# Mutating an antibody Fv against a durum wheat Dicer domain

The target is a Dicer dsRNA-binding fold domain-containing protein from Triticum turgidum subsp. durum: MTEVTNSSCFGDGDQSITNRKKLREALLRQCKELDLICHGAHWILPRYTVLPSVSDGMYHASVRLRCLDFDMSLTGGLRPTPYEAKCSAAANMILELHKKAEEQEE

The starting Fv, numbered sequentially along each chain: VH: EVQLVQSGPEVKKPGASIKVSCRASGYTFTNYKMTWVRQAPGQGLEWMGWILMGFGKTNSAQKFQGRVTMTTDTSTSTAYMEVRSLRSDDTAVYYCARPPGRIYPNDLFDYWGQGTLVTVSS VL: DIVMTQSPLSLPVTLGQPASISCRSSRGLRNKKGNTRLNWFQQRPGQSPRRLIHNVSNRDSGVPDRFSGSGSRTDFTLKISRVEAEDVGVYYCMQRRRGRWTFGQGTKVEIK

Computed backbone of the complex, before any changes:
């Protein structure tokens, strides 16, 4: 099976300044996208918990989705701001929703 | 409005490789699959695979495994499909397509690029 | 992979008359959620493909109501109730079980 991935989906430190801005903008949209998915599905909106990381000035967040079919929490990556940390967690939840959709096709 | 704009036509020799681009606009492309389909002259549609754009997850038809590479560039909203070790029977129009986002309950449309003719001849 | 077989492969029709295209899959197309993953596409001469019907019978937005889909399990049909000149082209059935697509061979519809 051939699988091809871009090793940096969101936020890459070696890109040009313009590319880094666009990648950050793509990440930041993920918070809004998760809200839209929940709203369209008539689910309760996502609940976030954001904490500073010890000793490095970064943040991490978790996001919880709760509906009739599941109740899940996922953590995002370390990000420089609280909002970026939230959106990192949202991106991980969106990926999990894709995985669940694929499982329903089995 | 959603648009998928592909790179222009190319002529290649057997054994070379080709990388077709598909630039997306008008939607949040990172949360959608981009699907690649080809059509040899006078023939039907043949699915090649898909990539989940911003996450890099792929699935491909068994016929193309080992020869096809699908990639993305999130910063330019562009998908790429590369076929290596080209043969004359790889001559086709190559399409990118964006199926509906299944995680979006209200997204019901598919969209197709204009196609890219790749001719493989010696 | 699931094989999709269309018949006929060539379908000359008189304007205003009905047309019917059959599609058979080598396996059932119903997923765990109960949806049957069979789509129909149209490709007009010189154009990219366009989806007409999804999940057996659901018309896409902007598709005229003269197009209808039906069928179950492995046997599916696309009908055009009254063929118009703009309906010339090739029609494909397509399955999408488990995220993998397979197209039928295509049925060329032309006005005789």
């Amino acid at each position: 099976m051939t699988e091809v991935t871009n090793s940096s989906c969101f936020g890459d430190g070696d890109q040009s300044i313009t590319n880094r801005k666009k990648l950050r903008e793509a990440l930041l949209r993920q918070c809004k996208e998760l809200d839209l998915i929940c709203h369209g599905a008539h689910w309760i909106l996502p609940r976030y918990t954001v904490l500073p990381s010890v000793s490095d000035g970064m943040y991490h967040a978790s996001v919880r989705l709760r509906c009739l079919d599941f109740d899940m929490s996922l953590t995002g990556g370390l990000r420089p701001t609280p909002y970026e940390a939230k959106c990192s967690a949202a991106a991980n939840m969106i990926l999990e929703l894709h995985k669940k959709a694929e499982e329903q096709e089995e | 409005e959603v648009q998928l704009v592909q790179s222009g036509p190319e002529v290649k020799k057997p054994g070379a490789s080709i990388k077709v681009s598909c630039r997306a606009s008008g939607y949040t492309f990172t949360n959608y699959k981009m699907t690649w389909v080809r059509q040899a002259p006078g023939q039907g549609l043949e699915w090649m695979g898909w990539i989940l754009m911003g996450f890099g997850k792929t699935n491909s038809a068994q016929k193309f495994q080992g020869r096809v590479t699908m990639t993305t560039d999130t910063s330019t909203s562009t998908a790429y499909m590369e076929v290596r070790s080209l043969r004359s029977d790889d001559t086709a129009v190559y399409y990118c397509a964006r199926p509906p986002g299944r995680i979006y309950p209200n997204d019901l449309f598919d969209y197709w690029g204009q196609g890219t003719l790749v001719t493989v001849s010696s | 992979d699931i094989v999709m077989t269309q018949s006929p492969l060539s379908l000359p029709v008189t304007l205003g008359q009905p047309a019917s295209i059959s599609c058979r899959s080598s396996r059932g197309l119903r997923n765990k959620k109960g949806n049957t993953r069979l789509n129909w596409f149209q490709q007009r001469p010189g154009q990219s493909p366009r989806r007409l019907i999804h999940n057996v019978s659901n018309r896409d937005s902007g598709v005229p109501d003269r197009f209808s889909g039906s069928g179950s399990r492995t046997d599916f049909t696309l009908k055009i109730s009254r063929v118009e000149a703009e309906d010339v082209g090739v029609y494909y059935c397509m399955q999408r079980r488990r995220g993998r697509w397979t197209f039928g061979q295509g049925t060329k519809v032309e006005i005789k």

All structures and binding effects here are predicted by a computer model, and none is measured.

## The heavy-chain loops and CDR-L1

Trial 1. Does the heavy L52R/F55N/R102K variant retain, exceed or fall short of the binding of the starting design?

Prediction: It falls far short. In the starting design, heavy L52 rests against target H98, and heavy F55 covers target A91, I94 and L95. Heavy R102 forms salt bridges with target E102 and E105 and a hydrogen bond to the backbone of target A101. The variant cannot be placed reliably on the target. Putting polar side chains against a greasy helix surface is a plausible cause, though the three mutations are not separated.

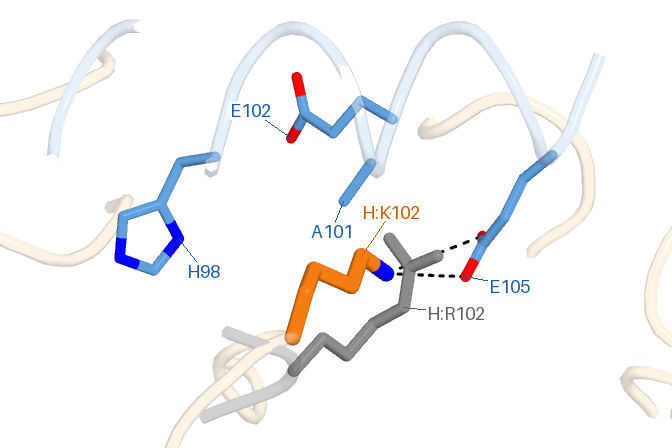
Heavy R102K near target H98, A101, E102 and E105, with the old side chain in gray, the new one in orange and target residues in blue. These views use one predicted model apiece and draw its polar contacts as dashes; some don't hold up in repeat predictions, and the text doesn't count them.

Trial 2. In brief, what does heavy N31Y do to binding?

Prediction: It impairs it severely. Heavy N31, in CDR-H1, hydrogen-bonds to target Q30, touches target I94 and makes a backbone hydrogen bond to target H98. With tyrosine, no dependable complex emerges. The ring probably fits poorly where a compact amide reaches between two helices.

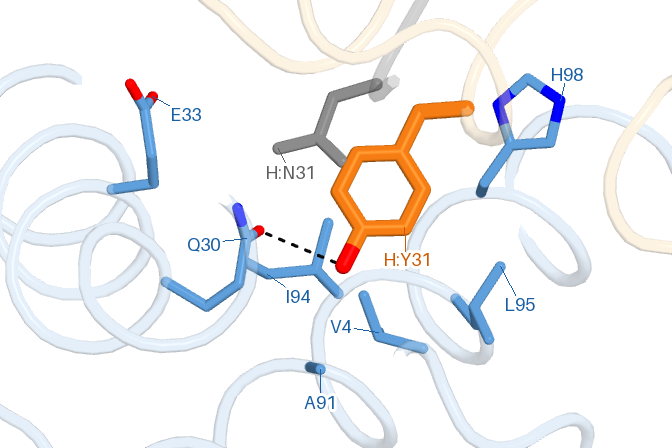
Heavy N31Y with target Q30, E33, I94, H98 and their neighbors.

Trial 3. Would you call light R30L better, worse or a tie?

Prediction: Better. Neither arginine nor leucine at this CDR-L1 position keeps a steady hold on the target, although heavy R102 gains a hydrogen bond to target Q104. The effect is presumably indirect, perhaps through the shape of the loop. This variant becomes the current lead.

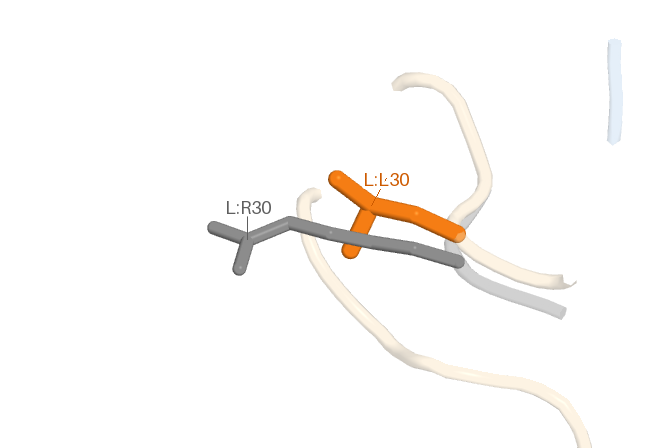
Light R30L, with no target residue close enough to be drawn.

Trial 4. How does heavy T30A/F55D compare with the current lead?

Prediction: It probably underperforms by a wide margin. In the lead, heavy T30 and F55 both touch target F10, and heavy F55 also covers target A91, I94 and L95. The model finds no convincing placement for the variant. Burying aspartate against this nonpolar patch would cost it its bound water for little return, but heavy T30A may share the blame.

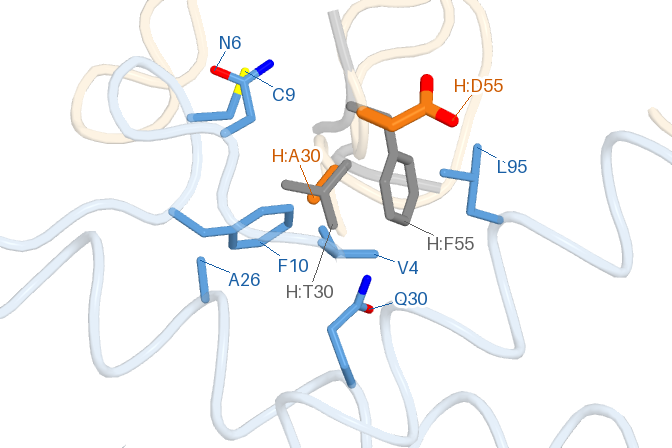
Heavy T30A/F55D laid onto the earlier design's pose, with target F10, A26, Q30, L95 and their neighbors.

Trial 5. What happens to affinity when heavy N31S is introduced?

Prediction: Affinity falls sharply. Serine keeps the backbone hydrogen bond to target H98 and touches target E33, but loses the bond to target Q30 and the contact with target I94. Framework contacts from heavy T74 and S75 to target L23 and N19 also go, while heavy N106 gains a bond to the backbone of target G40. Since both a larger and a smaller residue fare badly, asparagine's particular reach and amide group seem to matter.

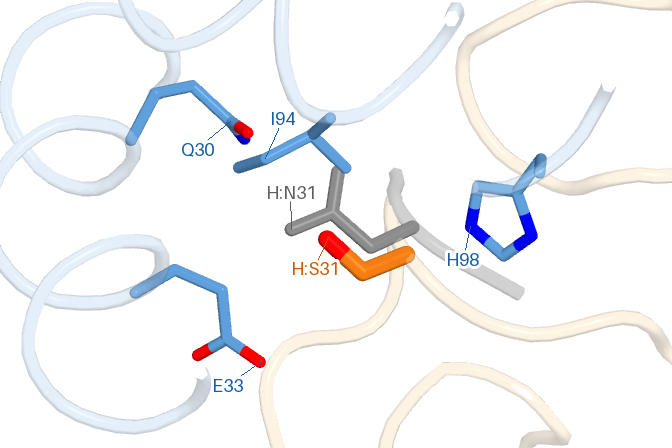
Heavy N31S with target Q30, E33, I94 and H98.

## Around the target's acidic C-terminus

Trial 6. Does heavy N106L with light R37Y match, exceed or fall short of the current lead's binding?

Prediction: It falls well short. Heavy N106, in CDR-H3, only grazes target G40, whereas light R37, in CDR-L1, forms a salt bridge with target E105. The variant has no trustworthy bound arrangement. Tyrosine cannot supply the positive charge, which is the likelier problem, though neither mutation is tested alone.

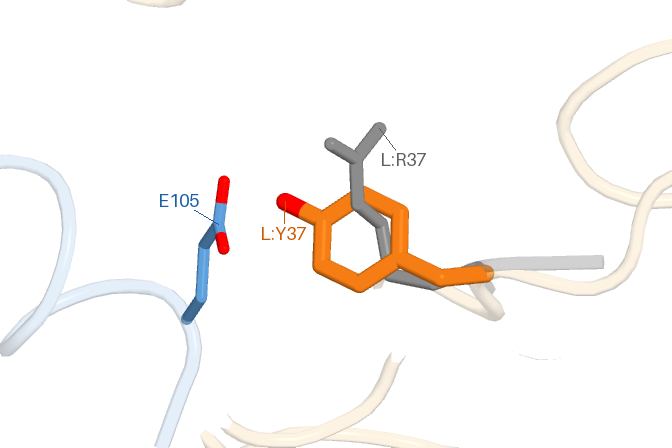
Light R37Y beside target E105.

Trial 7. What does light K32R/G99P do to binding?

Prediction: It impairs it greatly. Light K32 lies against target Q104 and E106 and bonds to both, backbone to backbone. Arginine keeps only a contact with target E106. Proline at light 99, in CDR-L3, loses glycine's faint contact with target E102 and E105. Heavy R102 and light N31 also let go of target Q104, and heavy N31 of target I94. The charge is unchanged, so disturbed loop geometry is a reasonable suspect.

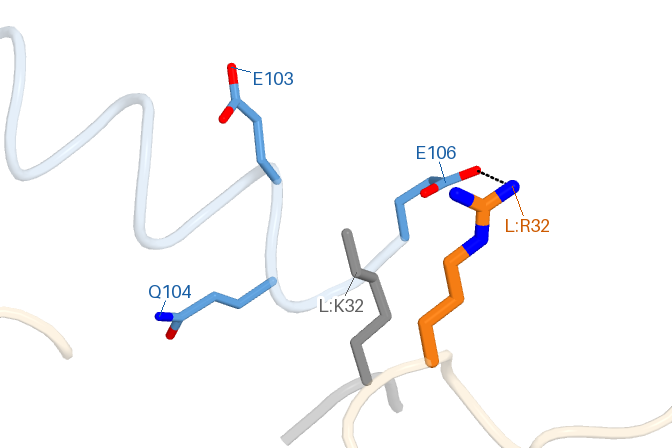
Light K32R with target E103, Q104 and E106.

## CDR-H1 and the helix bearing target R29 and E33

Trial 8. Is heavy T28A better, worse or a tie?

Prediction: Better. Threonine touches target E33 and hydrogen-bonds to it. Alanine gives up that bond but nestles against both target R29 and E33. A small methyl group may let the loop sit more snugly, which could outweigh an exposed hydrogen bond that competes with water. The mutation joins light R30L in the current lead.

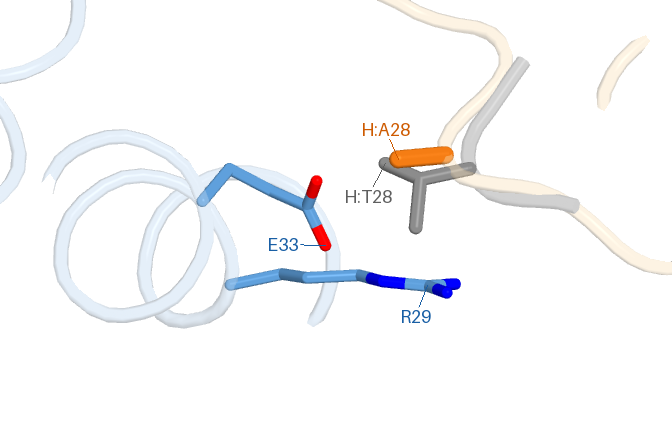
Heavy T28A with target R29 and E33.

Trial 9. How does heavy Y27Q fare against the current lead?

Prediction: It probably does much worse. Heavy Y27 merely brushes target R29, and glutamine makes no lasting contact, yet the binder settles differently. Heavy A28 leaves target E33, and heavy T74 and S75 lose target L23 and N19, while heavy D73 gains a salt bridge with target K22. An aromatic residue here often supports CDR-H1 from within, so the tyrosine may be positioning its neighbors.

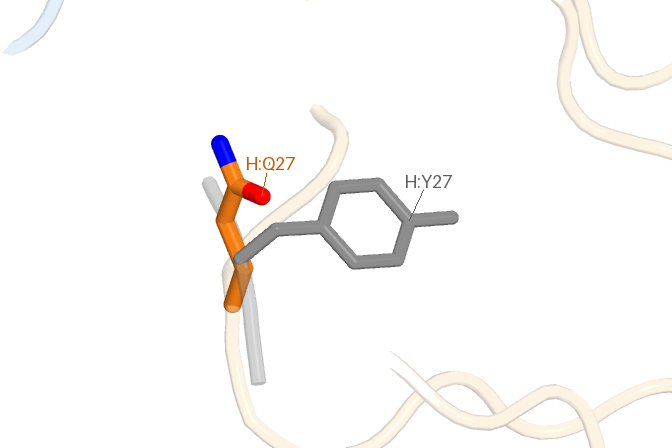
Heavy Y27Q, with the old binder laid onto the new pose and no target residue close enough to be drawn.

Trial 10. Where does affinity go with heavy A28I/L52V and light R96K?

Prediction: It drops steeply. In the lead, heavy A28 meets target R29 and E33, heavy L52 meets target H98, and light R96 just reaches target E105. The variant cannot be positioned with any assurance. Branched isoleucine may crowd the helix, and valine may be too short to reach the histidine, but the individual effects are unknown.

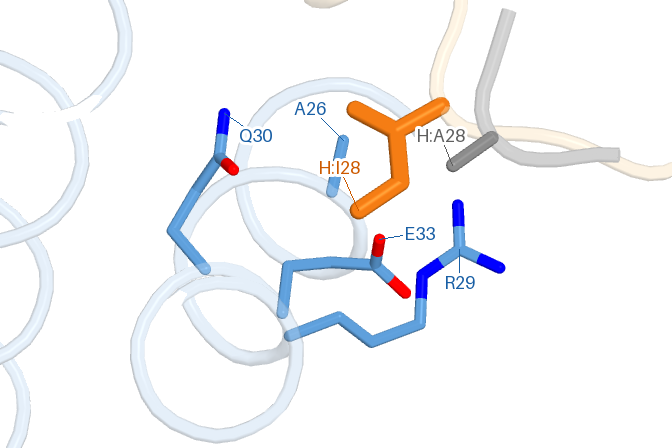
Heavy A28I with target A26, R29, Q30 and E33.

## The heavy chain around target L95 and H98

Trial 11. Does heavy F55R/G101M with light R37Y retain, exceed or fall short of the current lead's binding?

Prediction: It falls far short. Arginine at heavy 55 abandons target A91, I94 and L95. Light Y37 still touches target E105, but without the salt bridge. The binder moves, losing contacts with target R29, A101 and Q104. Heavy M101 now reaches target H98, which glycine did not, and light R96 pairs with target E105. These gains apparently cannot offset the losses.

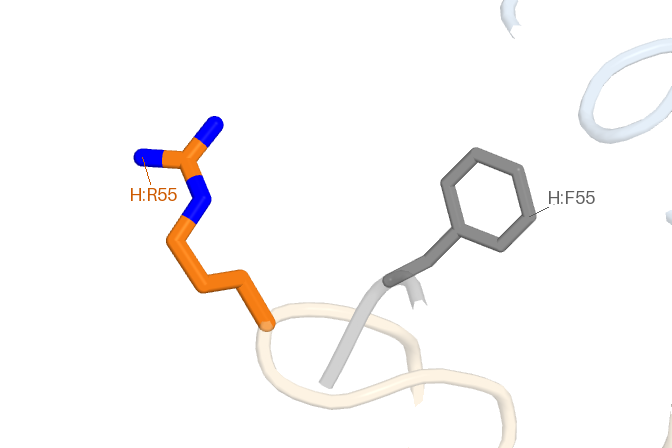
Heavy F55R, with the old binder laid onto the new pose and no target residue close enough to be drawn.

Trial 12. And what does heavy G56N/R102S/L108D do to binding?

Prediction: It improves it. Heavy R102 has hydrogen bonds to target A101 and Q104 and a salt bridge with target E105, whereas serine only skims target H98 and A101. Heavy positions 56 and 108 have no steady contact before or after. Light R96 picks up a salt bridge with target E105, and heavy F55 exchanges target I94 for H98 and K99. Heavy N31 loses target I94 and its backbone bond to target H98.

The arginine's many contacts are dispensable in this combination, perhaps because the light chain can serve the same glutamate. No single mutation can be credited, and all three enter the current lead.

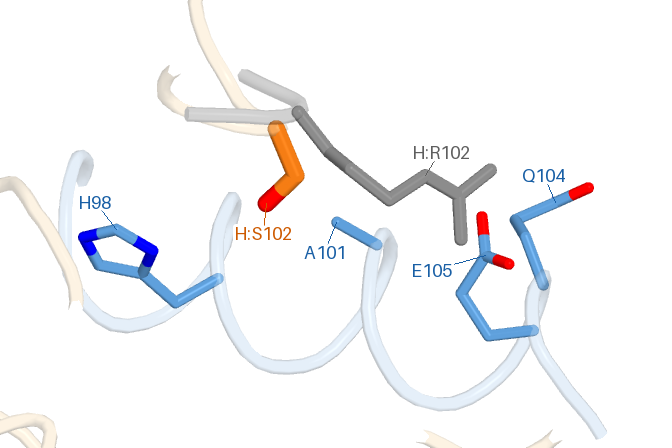
Heavy R102S with target H98, A101, Q104 and E105.

Trial 13. Better, worse or a tie for heavy A28L?

Prediction: Much worse. Leucine keeps alanine's contacts with target R29 and E33 and adds target A26, while heavy N31 regains its backbone bond to target H98. These contacts do not explain the decline. Still, alanine beats both threonine and leucine in single mutations, suggesting that this position prefers a small side chain.

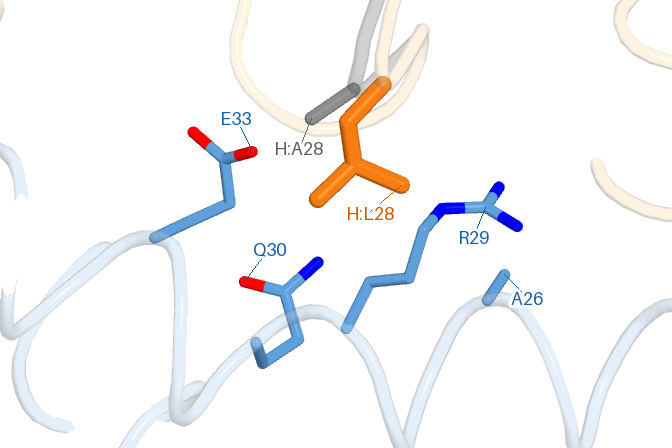
Heavy A28L with target A26, R29, Q30 and E33.

Trial 14. How does heavy I103S measure up to the current lead?

Prediction: It probably underperforms badly. Heavy I103, in CDR-H3, sits among target I37, L97 and H98, spanning two helices. With serine, the model gives no credible complex. A small polar group would leave this largely nonpolar site unfilled, so the isoleucine looks like a hydrophobic anchor.

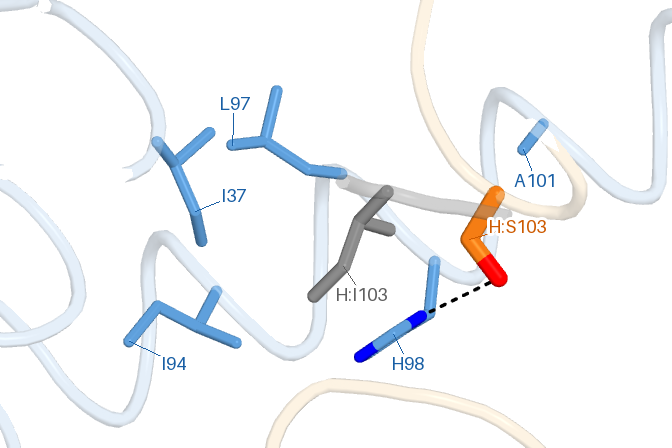
Heavy I103S with target I37, I94, L97, H98 and A101.

Trial 15. What becomes of affinity with heavy T30L/F55L/I103L?

Prediction: It holds roughly steady. Heavy L55 keeps phenylalanine's contacts with target L95, H98 and K99, and heavy L103 keeps isoleucine's with target I37, L97 and H98. Heavy L30, like threonine, is peripheral. Heavy L52 and K57 gain target E102 and heavy N31 regains its backbone bond, while heavy Y104 no longer lies against target E33. Hydrophobic bulk seems to matter more than exact shape at heavy 55 and 103. The current lead stays.

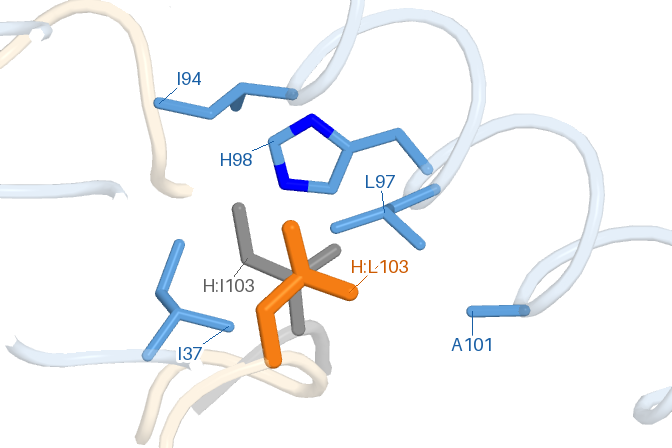
Heavy I103L with target I37, I94, L97, H98 and A101.

## The light-chain loops and target E105

Trial 16. Does heavy F55W with light R37E/R97E keep, exceed or fall short of the current lead's binding?

Prediction: It falls short. Tryptophan keeps target L95 and K99 but trades target H98 for E102. Light E37 puts a negative charge where arginine paired with target E105, and light E97 loses a slight contact with target E106. The binder shifts, and light R96 loses its salt bridge with target E105. Repulsion from the acidic tail is a likely contributor, although tryptophan's share is unresolved.

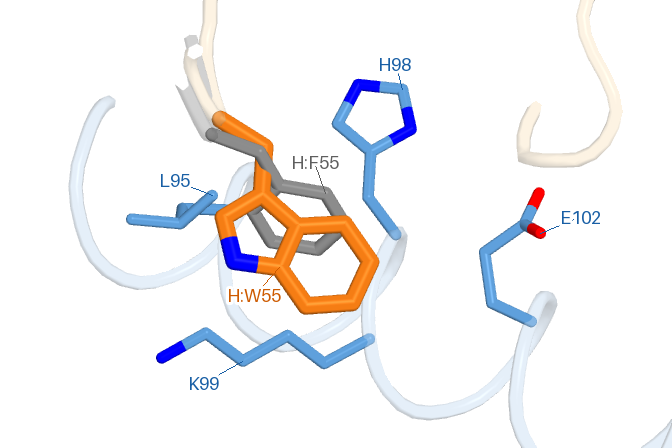
Heavy F55W with target L95, H98, K99 and E102.

Trial 17. Briefly, how does light N31F/K33W affect binding?

Prediction: It impairs it heavily. Light N31 hydrogen-bonds to target E105, and light K33 rests against target Q104. No reliable placement is found with the two aromatics. Phenylalanine cannot replace the hydrogen bond, tryptophan removes a positive charge, and both rings probably suit this polar stretch poorly.

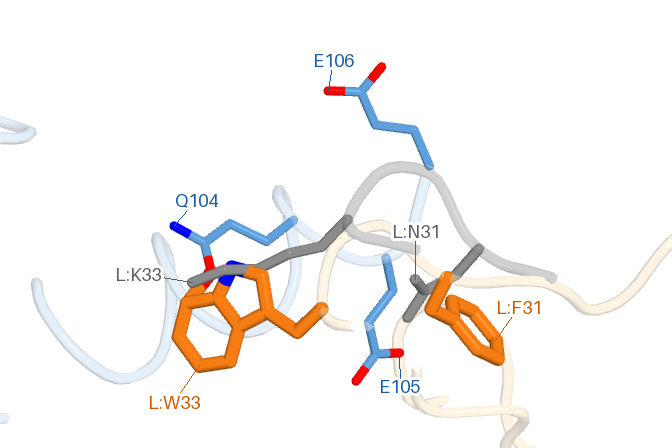
Light N31F/K33W with target Q104, E105 and E106.

Trial 18. Is heavy F109K with light R98K better, worse or a tie?

Prediction: Better. Heavy 109, in CDR-H3, makes no steady contact as either residue. Light K98 keeps arginine's backbone-to-backbone hydrogen bond with target E105, and light N31 gains a contact with target Q104. So small a change in contacts leaves the improvement largely unexplained. Both mutations are carried forward.

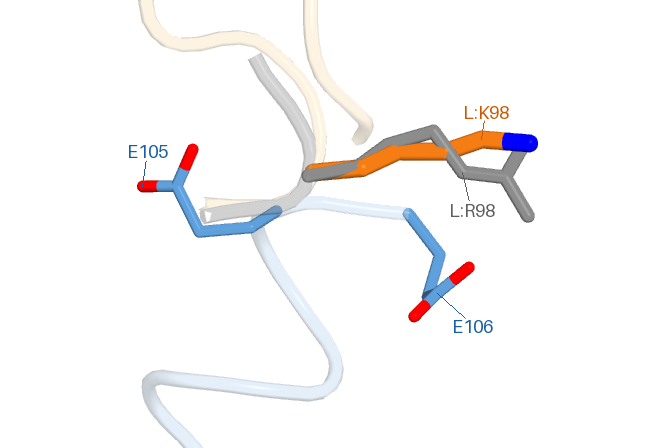
Light R98K with target E105 and E106.

## What this target wants from a binder

The best design overall comes from trial 18 and carries heavy T28A/G56N/R102S/L108D/F109K and light R30L/R98K. It has a confidently modelled interface and is predicted to bind far better than the starting design.

Its sequence: VH: EVQLVQSGPEVKKPGASIKVSCRASGYAFTNYKMTWVRQAPGQGLEWMGWILMGFNKTNSAQKFQGRVTMTTDTSTSTAYMEVRSLRSDDTAVYYCARPPGSIYPNDDKDYWGQGTLVTVSS VL: DIVMTQSPLSLPVTLGQPASISCRSSRGLLNKKGNTRLNWFQQRPGQSPRRLIHNVSNRDSGVPDRFSGSGSRTDFTLKISRVEAEDVGVYYCMQRRKGRWTFGQGTKVEIK

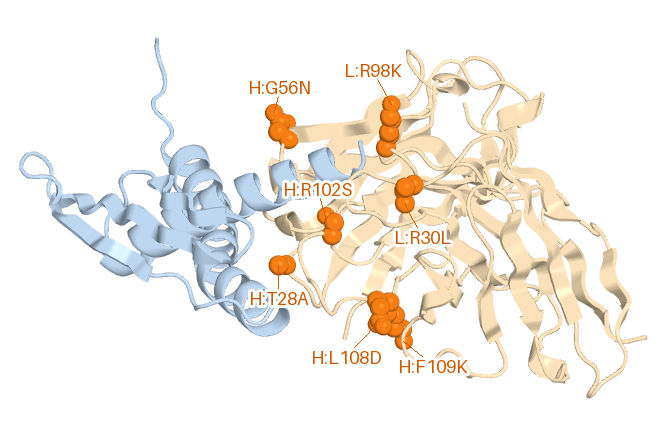
The whole final complex, with the target in pale blue, the binder in pale orange and side chains that differ from the start as orange spheres.

The predictions favor hydrophobic side chains at the center of the interface: isoleucine at heavy 103 against target I37, L97 and H98, and phenylalanine at heavy 55 against target L95, H98 and K99. Leucine appears tolerable at both. Heavy L52 adds cover on target H98, and heavy Y104 and P105 extend the contact across target E33, I37, G40 and A41.

In CDR-H1, they favor a small alanine at heavy 28, asparagine at heavy 31 to bond with target Q30, and tyrosine at heavy 27, probably as loop support.

At the acidic end, they favor positive charges and hydrogen bonds. Heavy K33 and K57 pair with target E102, light R37 and N31 hold target E105, and the backbones of light K32 and K98 bond to the target's tail. Heavy 102 need not be arginine.

The predictions argue against serine at heavy 103, bulk at heavy 28 and either tested replacement for heavy N31. On evidence from combined mutations, they also argue against polar or charged residues at heavy 55, and against acidic or aromatic replacements in the light chain facing the target's tail.